Student: This site has a phenylalanine at the tip of a helix, just after a pair of asparagines. It belongs to the large ribosomal subunit protein uL22 from a Chloroflexota bacterium.

The target is: MATVAESHLVKASAIRVPGSAHKKRLIANLVRGKKANDAMVTLKFMPQAAAKDVAKVVATAIANAENNFGMNGDDLFIKSIMINDAPALKRRRFASRGRSVLRLKRYSHIHVVVTEQEGKVA

The starting nanobody is: QVQLVESGGGLVQAGGSLRLSCAASGFIVDEHGMYWYRQAPGKEREWVAAIGRINGATRYADSVKGRFTISRDNAKNTVYLQMNSLKPEDTAVYYCNVRMFESFGDIEHYWGQGTQVTVSA

Structure prediction before any mutation:
């Protein structure tokens, strides 16, 4: 097979996407290891912003596989999906009476890998 | 609007050759993966060949490997399928296909009308 270990791994990433890594990890867990097209259907019908963010990266990975390597998207599986924390943005807002409030805007990175081979068993 | 028009089909004796063409409009063929499928009567449409943007990225179904060659001519915005050593089991309607990705992850499939290839024994 193994050779099948040479199976085509096709990546896509989104860097510094607004939103916490935690929310995105919850979404990622729902689709990790699934057939990519089934994952896209699942993500499309979810209301969360994190689902849209993850869906975009999965779709990009599928597009890369099809456009760059001539793969069939119908045969792709999500081999991995990793969500990493990115540096947060620190913002100060001045409230009335001279007070200020520190706000954190969280960002995260999304990394998706798709492949033609289902994990261990086809 | 995306449009694909296949041509070049016909009747040929076993062992013969045909070259199918897929003229594309509404997009640039060298920026997308392009696919050939075929459908024999009473059977499901099956994938035959694909060509990607990356150098050397051609792929073939086992049943046609070594006999069929996919290529493209970017100046004519056309994809070709050279079919050699044709067999009766290659008889089918051949379709050209491209997949377009929408911003929210929807995938749109565009198909041509198909061209008939008939291989007589």
């Amino acid at each position: 097979m193994a050779t099948v270990a040479e199976s085509h791994l096709v990546k896509a990433s989104a860097i510094r996407v607004p939103g916490s890594a935690h929310k995105k990890r919850l979404i990622a867990n729902l689709v990790r290891g699934k057939k990519a097209n089934d994952a896209m259907v699942t993500l499309k019908f979810m209301p969360q912003a994190a689902a849209k963010d993850v869906a975009k990266v999965v779709a990009t990975a599928i597009a890369n596989a099809e456009n760059n390597f001539g793969m069939n998207g119908d045969d792709l599986f999500i081999k991995s999906i990793m969500i990493n924390d990115a540096p947060a943005l620190k913002r100060r807002r001045f409230a009335s009476r001279g007070r200020s409030v520190l706000r954190l805007k969280r960002y995260s990175h999304i990394h998706v890998v798709v492949t033609e081979q289902e994990g261990k068993v086809a | 609007q995306v449009q694909l028009v296949e041509s070049g089909g016909g009747l040929v004796q076993a062992g013969g050759s045909l070259r199918l063409s897929c003229a594309a409009s509404g997009f640039i063929v060298d920026e997308h993966g392009m696919y050939w499928y075929r459908q024999a009567p009473g059977k499901e449409r099956e994938w035959v060949a694909a060509i990607g943007r990356i150098n050397g990225a051609t792929r073939y179904a086992d049943s046609v490997k070594g006999r069929f060659t996919i290529s493209r001519d970017n100046a004519k915005n056309t994809v070709y399928l050279q079919m050699n050593s044709l067999k009766p089991e290659d008889t089918a309607v051949y379709y050209c296909n491209v997949r377009m990705f929408e911003s929210f992850g929807d995938i749109e499939h565009y198909w041509g009308q198909g061209t008939q290839v008939t291989v007589s024994a």

Tutor: That is the target's F69, beside N67 and N68. Numbering runs sequentially along each chain, with no antibody scheme. All structures and binding effects here come from computation rather than measurement.

Student: The first round changes the nanobody's CDR2, with R to V at position 53 and I to V at position 54. What happens?

Tutor: The pair is predicted to be deleterious. In the baseline, our best design so far, R53 hydrogen-bonds to the target's N67 and N68, while I54 rests against N68 and F69. The variant has no reliable placement, but valines may be too short here.

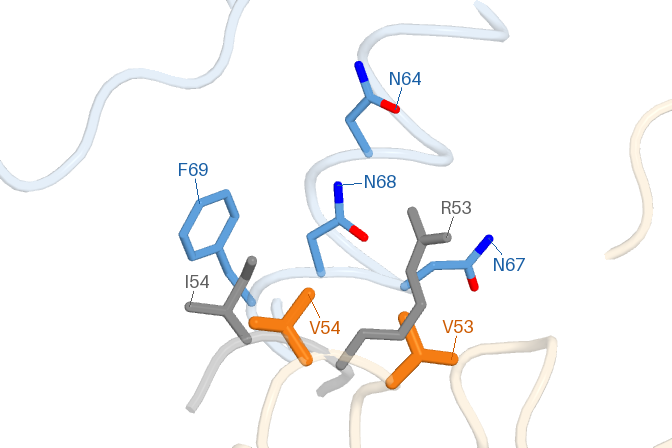
R to V at position 53 and I to V at position 54, near target N67, N68 and F69, with old side chains gray, new ones orange and target residues blue. These views use one predicted model apiece and draw its polar contacts as dashes; some don't hold up in repeat predictions, and the text doesn't count them.

Student: What about G to A at position 52 with R to S at position 53?

Tutor: Binding is less likely, by the model, and the docking is uncertain. The binder's G52 only grazes target residues N67 to G70. A methyl might crowd them, or serine might poorly replace arginine.

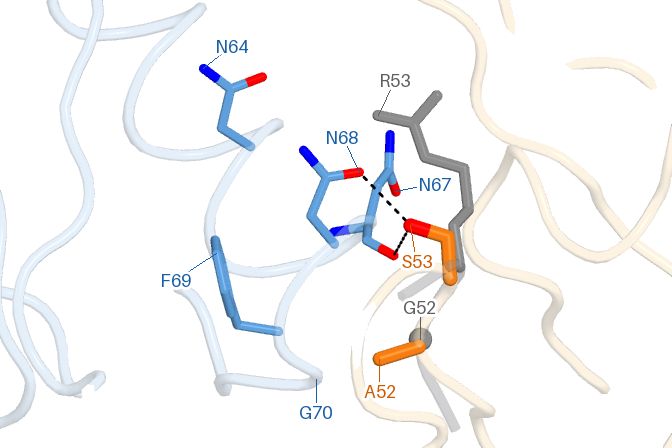
G to A at position 52 and R to S at position 53, near target N67 to G70.

Student: And R to K at position 53 alone?

Tutor: That is also predicted to be deleterious, with no dependable structure. Lysine keeps the charge, so arginine's flat, hydrogen-bonding tip may be what suits the target's asparagines.

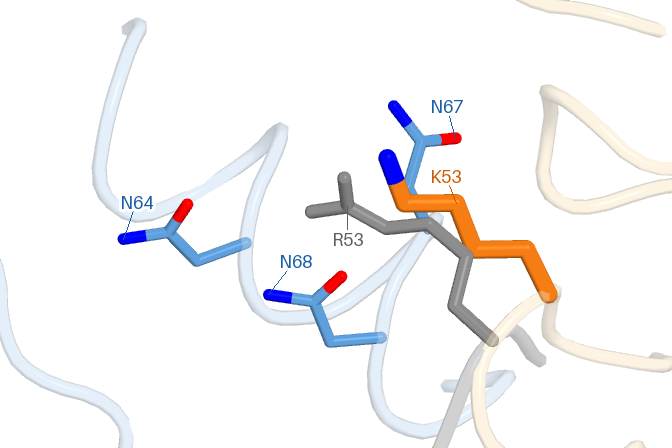
R to K at position 53, near target N64, N67 and N68.

Student: In CDR3, how does F to R at position 101 fare?

Tutor: It is far more likely to bind, by the model, and becomes the baseline. Like phenylalanine, arginine lies against the target's I62, A63 and E66, but it adds a salt bridge to E66, while the binder's R99 loses its own. A long chain with a charged end seems to suit this partly greasy, partly acidic surface.

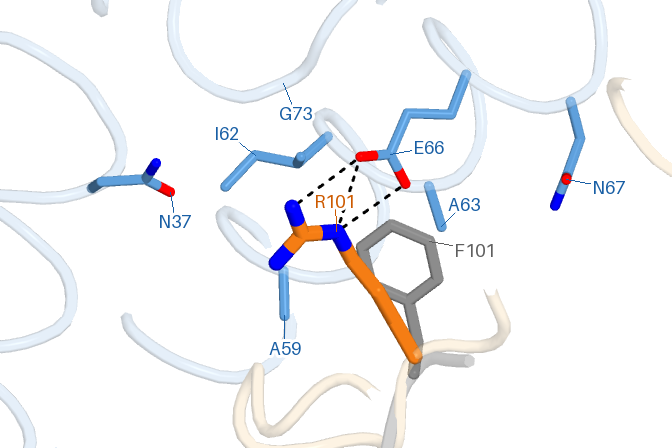
F to R at position 101, near target I62, A63 and E66.

Student: Next comes I to V at position 51 with R to K at position 99.

Tutor: Together they are predicted to be beneficial, and both carry forward. Either residue at 51 merely brushes the target's G70. K99 touches E66 more lightly than arginine does, and the binder's R101 stops packing there. These contacts don't explain the gain.

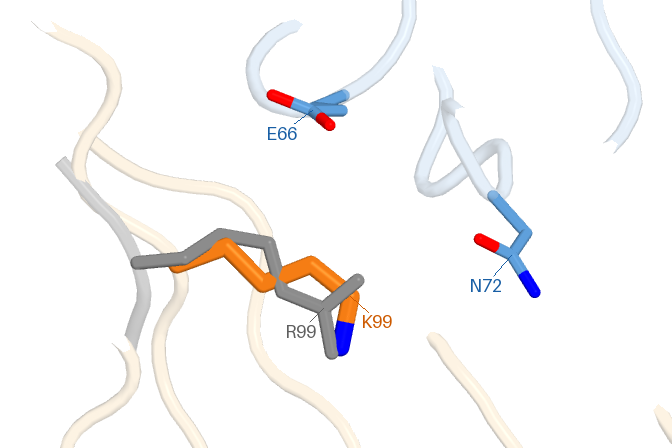
R to K at position 99, near target E66 and N72.

Student: What does G to Y at position 52 do?

Tutor: The prediction is strongly deleterious, and the model cannot place the binder with confidence. Glycine sits near the target's N67 to G70, where there is probably no room for a ring.

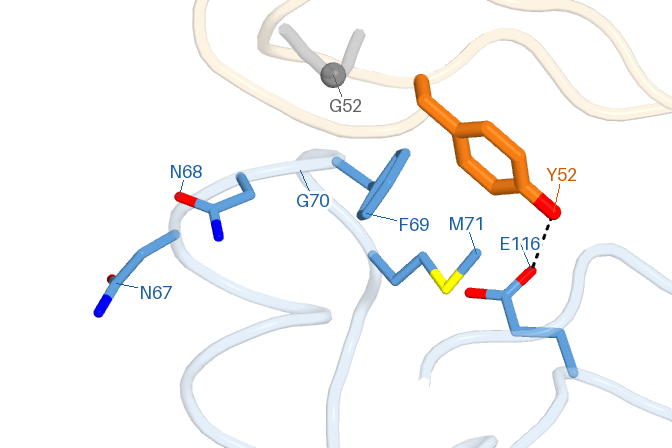
G to Y at position 52, near target N67 to M71.

Student: How about G to A at position 33, in CDR1, with A to I at position 57?

Tutor: This variant is much less likely to bind, by the model. In the baseline, G33 hydrogen-bonds through its backbone to the target's N67, and A57 nestles against F69. Extra bulk at either could spoil a close fit, though no trustworthy structure emerges to show it.

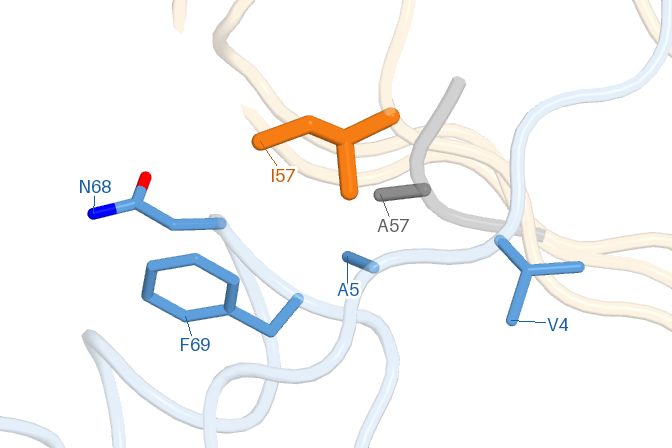
A to I at position 57, near target N68 and F69.

Student: Then G to S at position 52 with E to V at position 102?

Tutor: A large deleterious effect is predicted, again without a settled arrangement. The binder's E102 hardly reaches the target's A59. Every replacement of G52 so far accompanies a loss, suggesting tight space, although only tyrosine is tested alone.

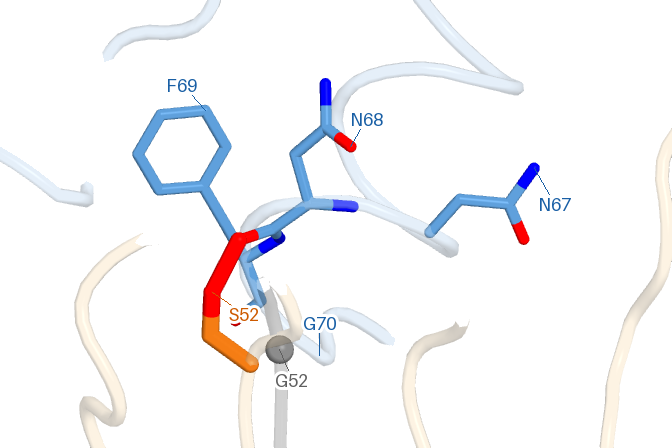
G to S at position 52, near target N67 to G70.

Student: Suppose we combine R to K at position 53 with I to G at position 54?

Tutor: By the model, binding becomes far less likely, and the placement is unclear. Lysine is already unfavorable alone, and glycine removes the side chain that covers the target's F69, which may add to the cost.

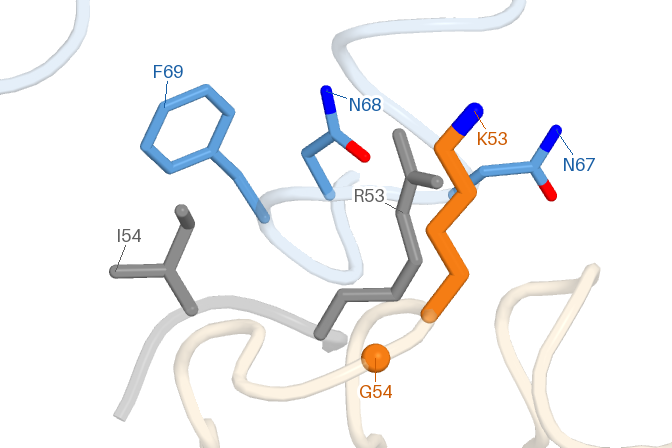
R to K at position 53 and I to G at position 54, near target N67, N68 and F69.

Student: And G to A at position 33 with I to G at position 54?

Tutor: That pairing is predicted to be highly deleterious, with no credible docking. Both original residues make backbone hydrogen bonds, G33 to the target's N67 and I54 to N68. Changed flexibility could disturb these, but neither substitution is isolated.

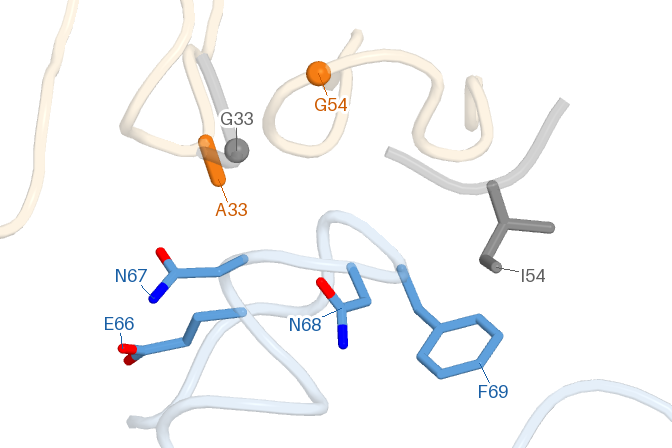
G to A at position 33 and I to G at position 54, near target E66 to F69.

Student: What follows from R to V at position 53 with I to R at position 107?

Tutor: The model makes binding much less likely. V53 keeps the backbone hydrogen bonds but loses arginine's packing and additional hydrogen bond with the target's N68. R107 forms salt bridges to E66 and D74, where isoleucine only skims E66, and the binder's F104 leaves the target's K56. The new charge pairs apparently cannot offset the losses.

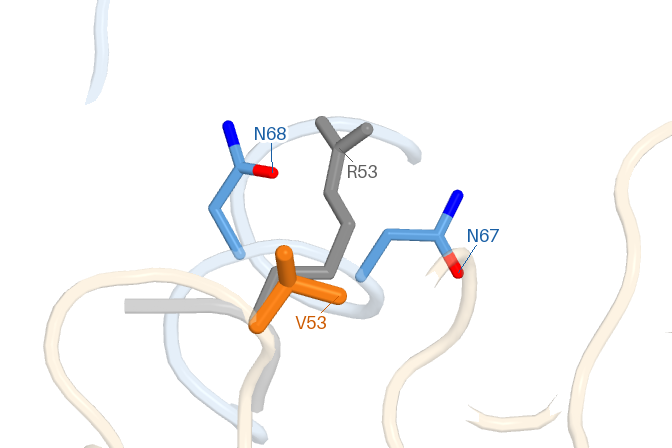
R to V at position 53, near target N67 and N68.

Student: How do F to T at position 104 and G to F at position 105 turn out?

Tutor: They are predicted to be beneficial and join the baseline. T104 contacts the target's A55 and K56, where F104 lies on K52 and K56. G105 touches little, whereas F105 settles among M40, L43, K44, K52 and A55. The binder's R101 also shifts, giving up I62, A63 and its E66 salt bridge to pack on A59 and hydrogen-bond to its backbone. Covering a hydrophobic patch, lysine stems included, plausibly helps, but the substitutions share the credit.

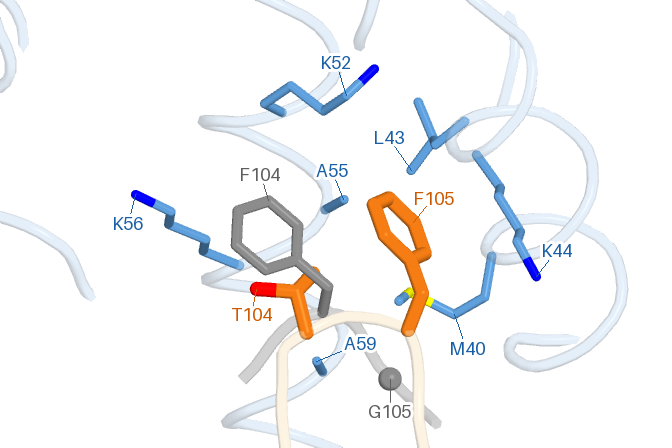
F to T at position 104 and G to F at position 105, near target M40, L43, K44, K52, A55 and K56.

Student: What of Y to F at position 35 with R to L at position 101?

Tutor: The predicted effect is severely deleterious. F35 lacks the hydroxyl that bonds to the backbone of the target's E66 and M71. L101 packs against A59 and A63 but loses the hydrogen bond to A59, while the binder's I107 picks up I62. Either polar loss might matter.

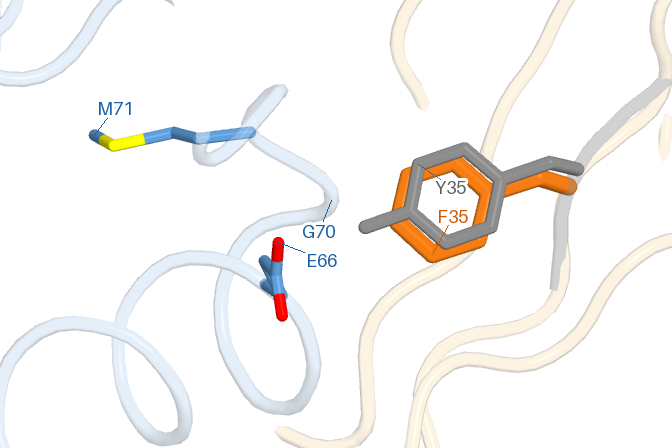
Y to F at position 35, near target E66, G70 and M71.

Student: And R to N at position 59 with F to W at position 105?

Tutor: This design is less likely to bind, by the model. N59 hydrogen-bonds to the backbone of the target's F69 and G70, but gives up arginine's E116 salt bridge and M71 contact. W105 stays on the hydrophobic patch but misses K52. The binder's Y35 also loses its packing on G70, and R101 its bond to A59, so the cost may be spread around.

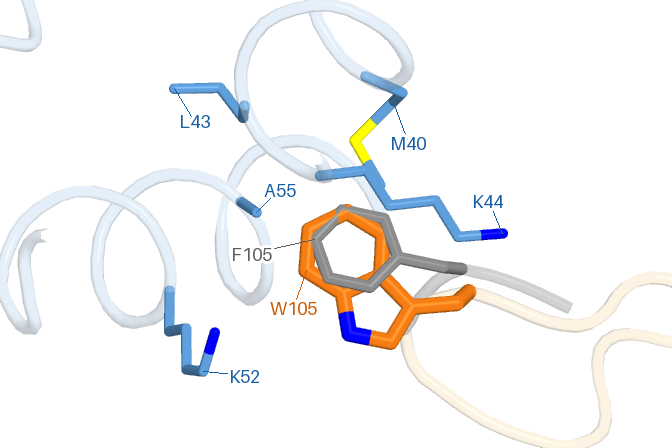
F to W at position 105, near target M40, L43, K44, K52 and A55.

Student: What does Y to F at position 35 do by itself?

Tutor: It is predicted to be neutral, and the baseline keeps tyrosine. The ring packs on the target's E66, G70 and M71, so the hydroxyl seems dispensable. The earlier loss therefore points to leucine at 101, alone or in combination.

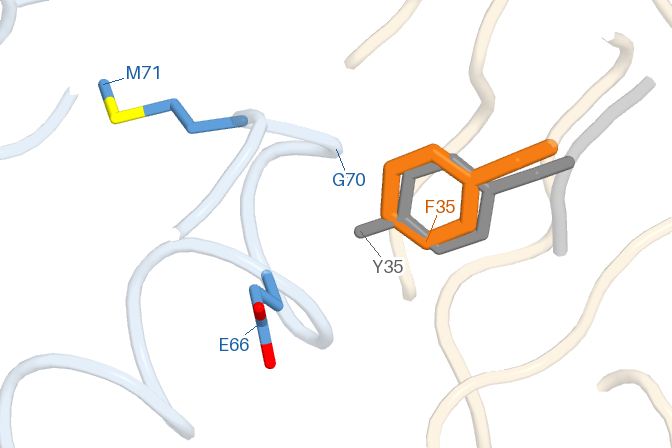
Y to F at position 35, near target E66, G70 and M71.

Student: How about H to D at position 32 with R to I at position 59?

Tutor: Binding is far less likely, by the model, and no convincing complex appears. H32 only just meets the target's N67. Isoleucine cannot replace R59's salt bridge to E116, though the added aspartate could also be responsible.

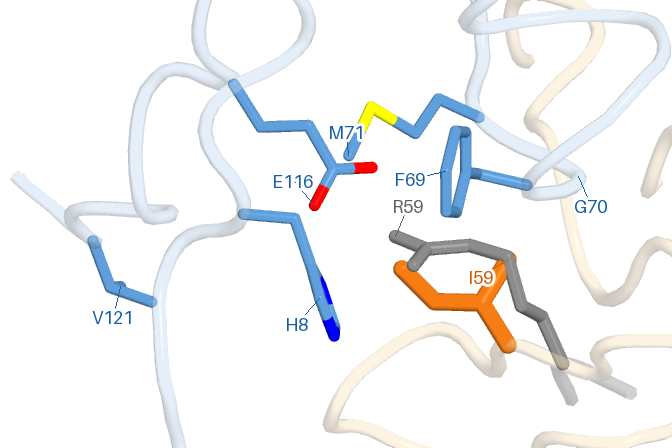
R to I at position 59, near target G70, M71 and E116.

Student: Which design comes out best overall?

Tutor: The one that gains V51, K99, R101, T104 and F105. By the model, it is far more likely to bind than the start, and its interface is confidently predicted.

Its sequence is: QVQLVESGGGLVQAGGSLRLSCAASGFIVDEHGMYWYRQAPGKEREWVAAVGRINGATRYADSVKGRFTISRDNAKNTVYLQMNSLKPEDTAVYYCNVKMRESTFDIEHYWGQGTQVTVSA

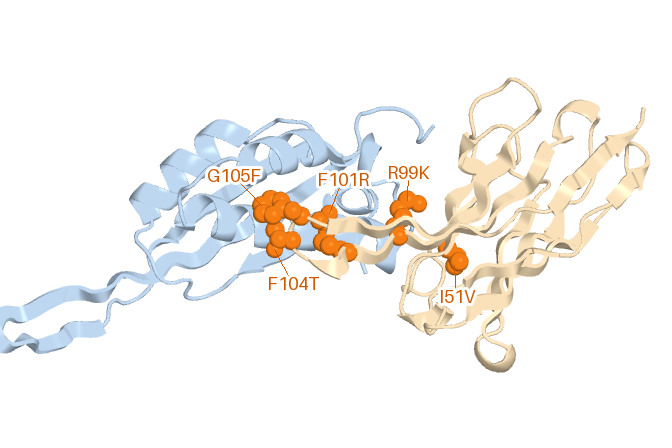
The whole final complex, with the target pale blue, the binder pale orange and side chains that differ from the start as orange spheres.

Student: So what does this target want from a binder?

Tutor: The predictions favor a close fit around the target's N67 to G70, using glycine at binder positions 33 and 52, arginine at 53, isoleucine at 54 and alanine at 57. They favor arginine at 59 facing E116, and accept tyrosine or phenylalanine at 35. In CDR3 they favor arginine at 101 along the helix, lysine at 99 near E66, and threonine at 104 paired with phenylalanine at 105 over the M40 and L43 patch.

They disfavor bulk at 52, even lysine in place of R53, and probably a purely hydrophobic residue at 101. The preferences at 33, 54, 57, 59, 99, 104 and 105 are less certain, because those positions change only in pairs.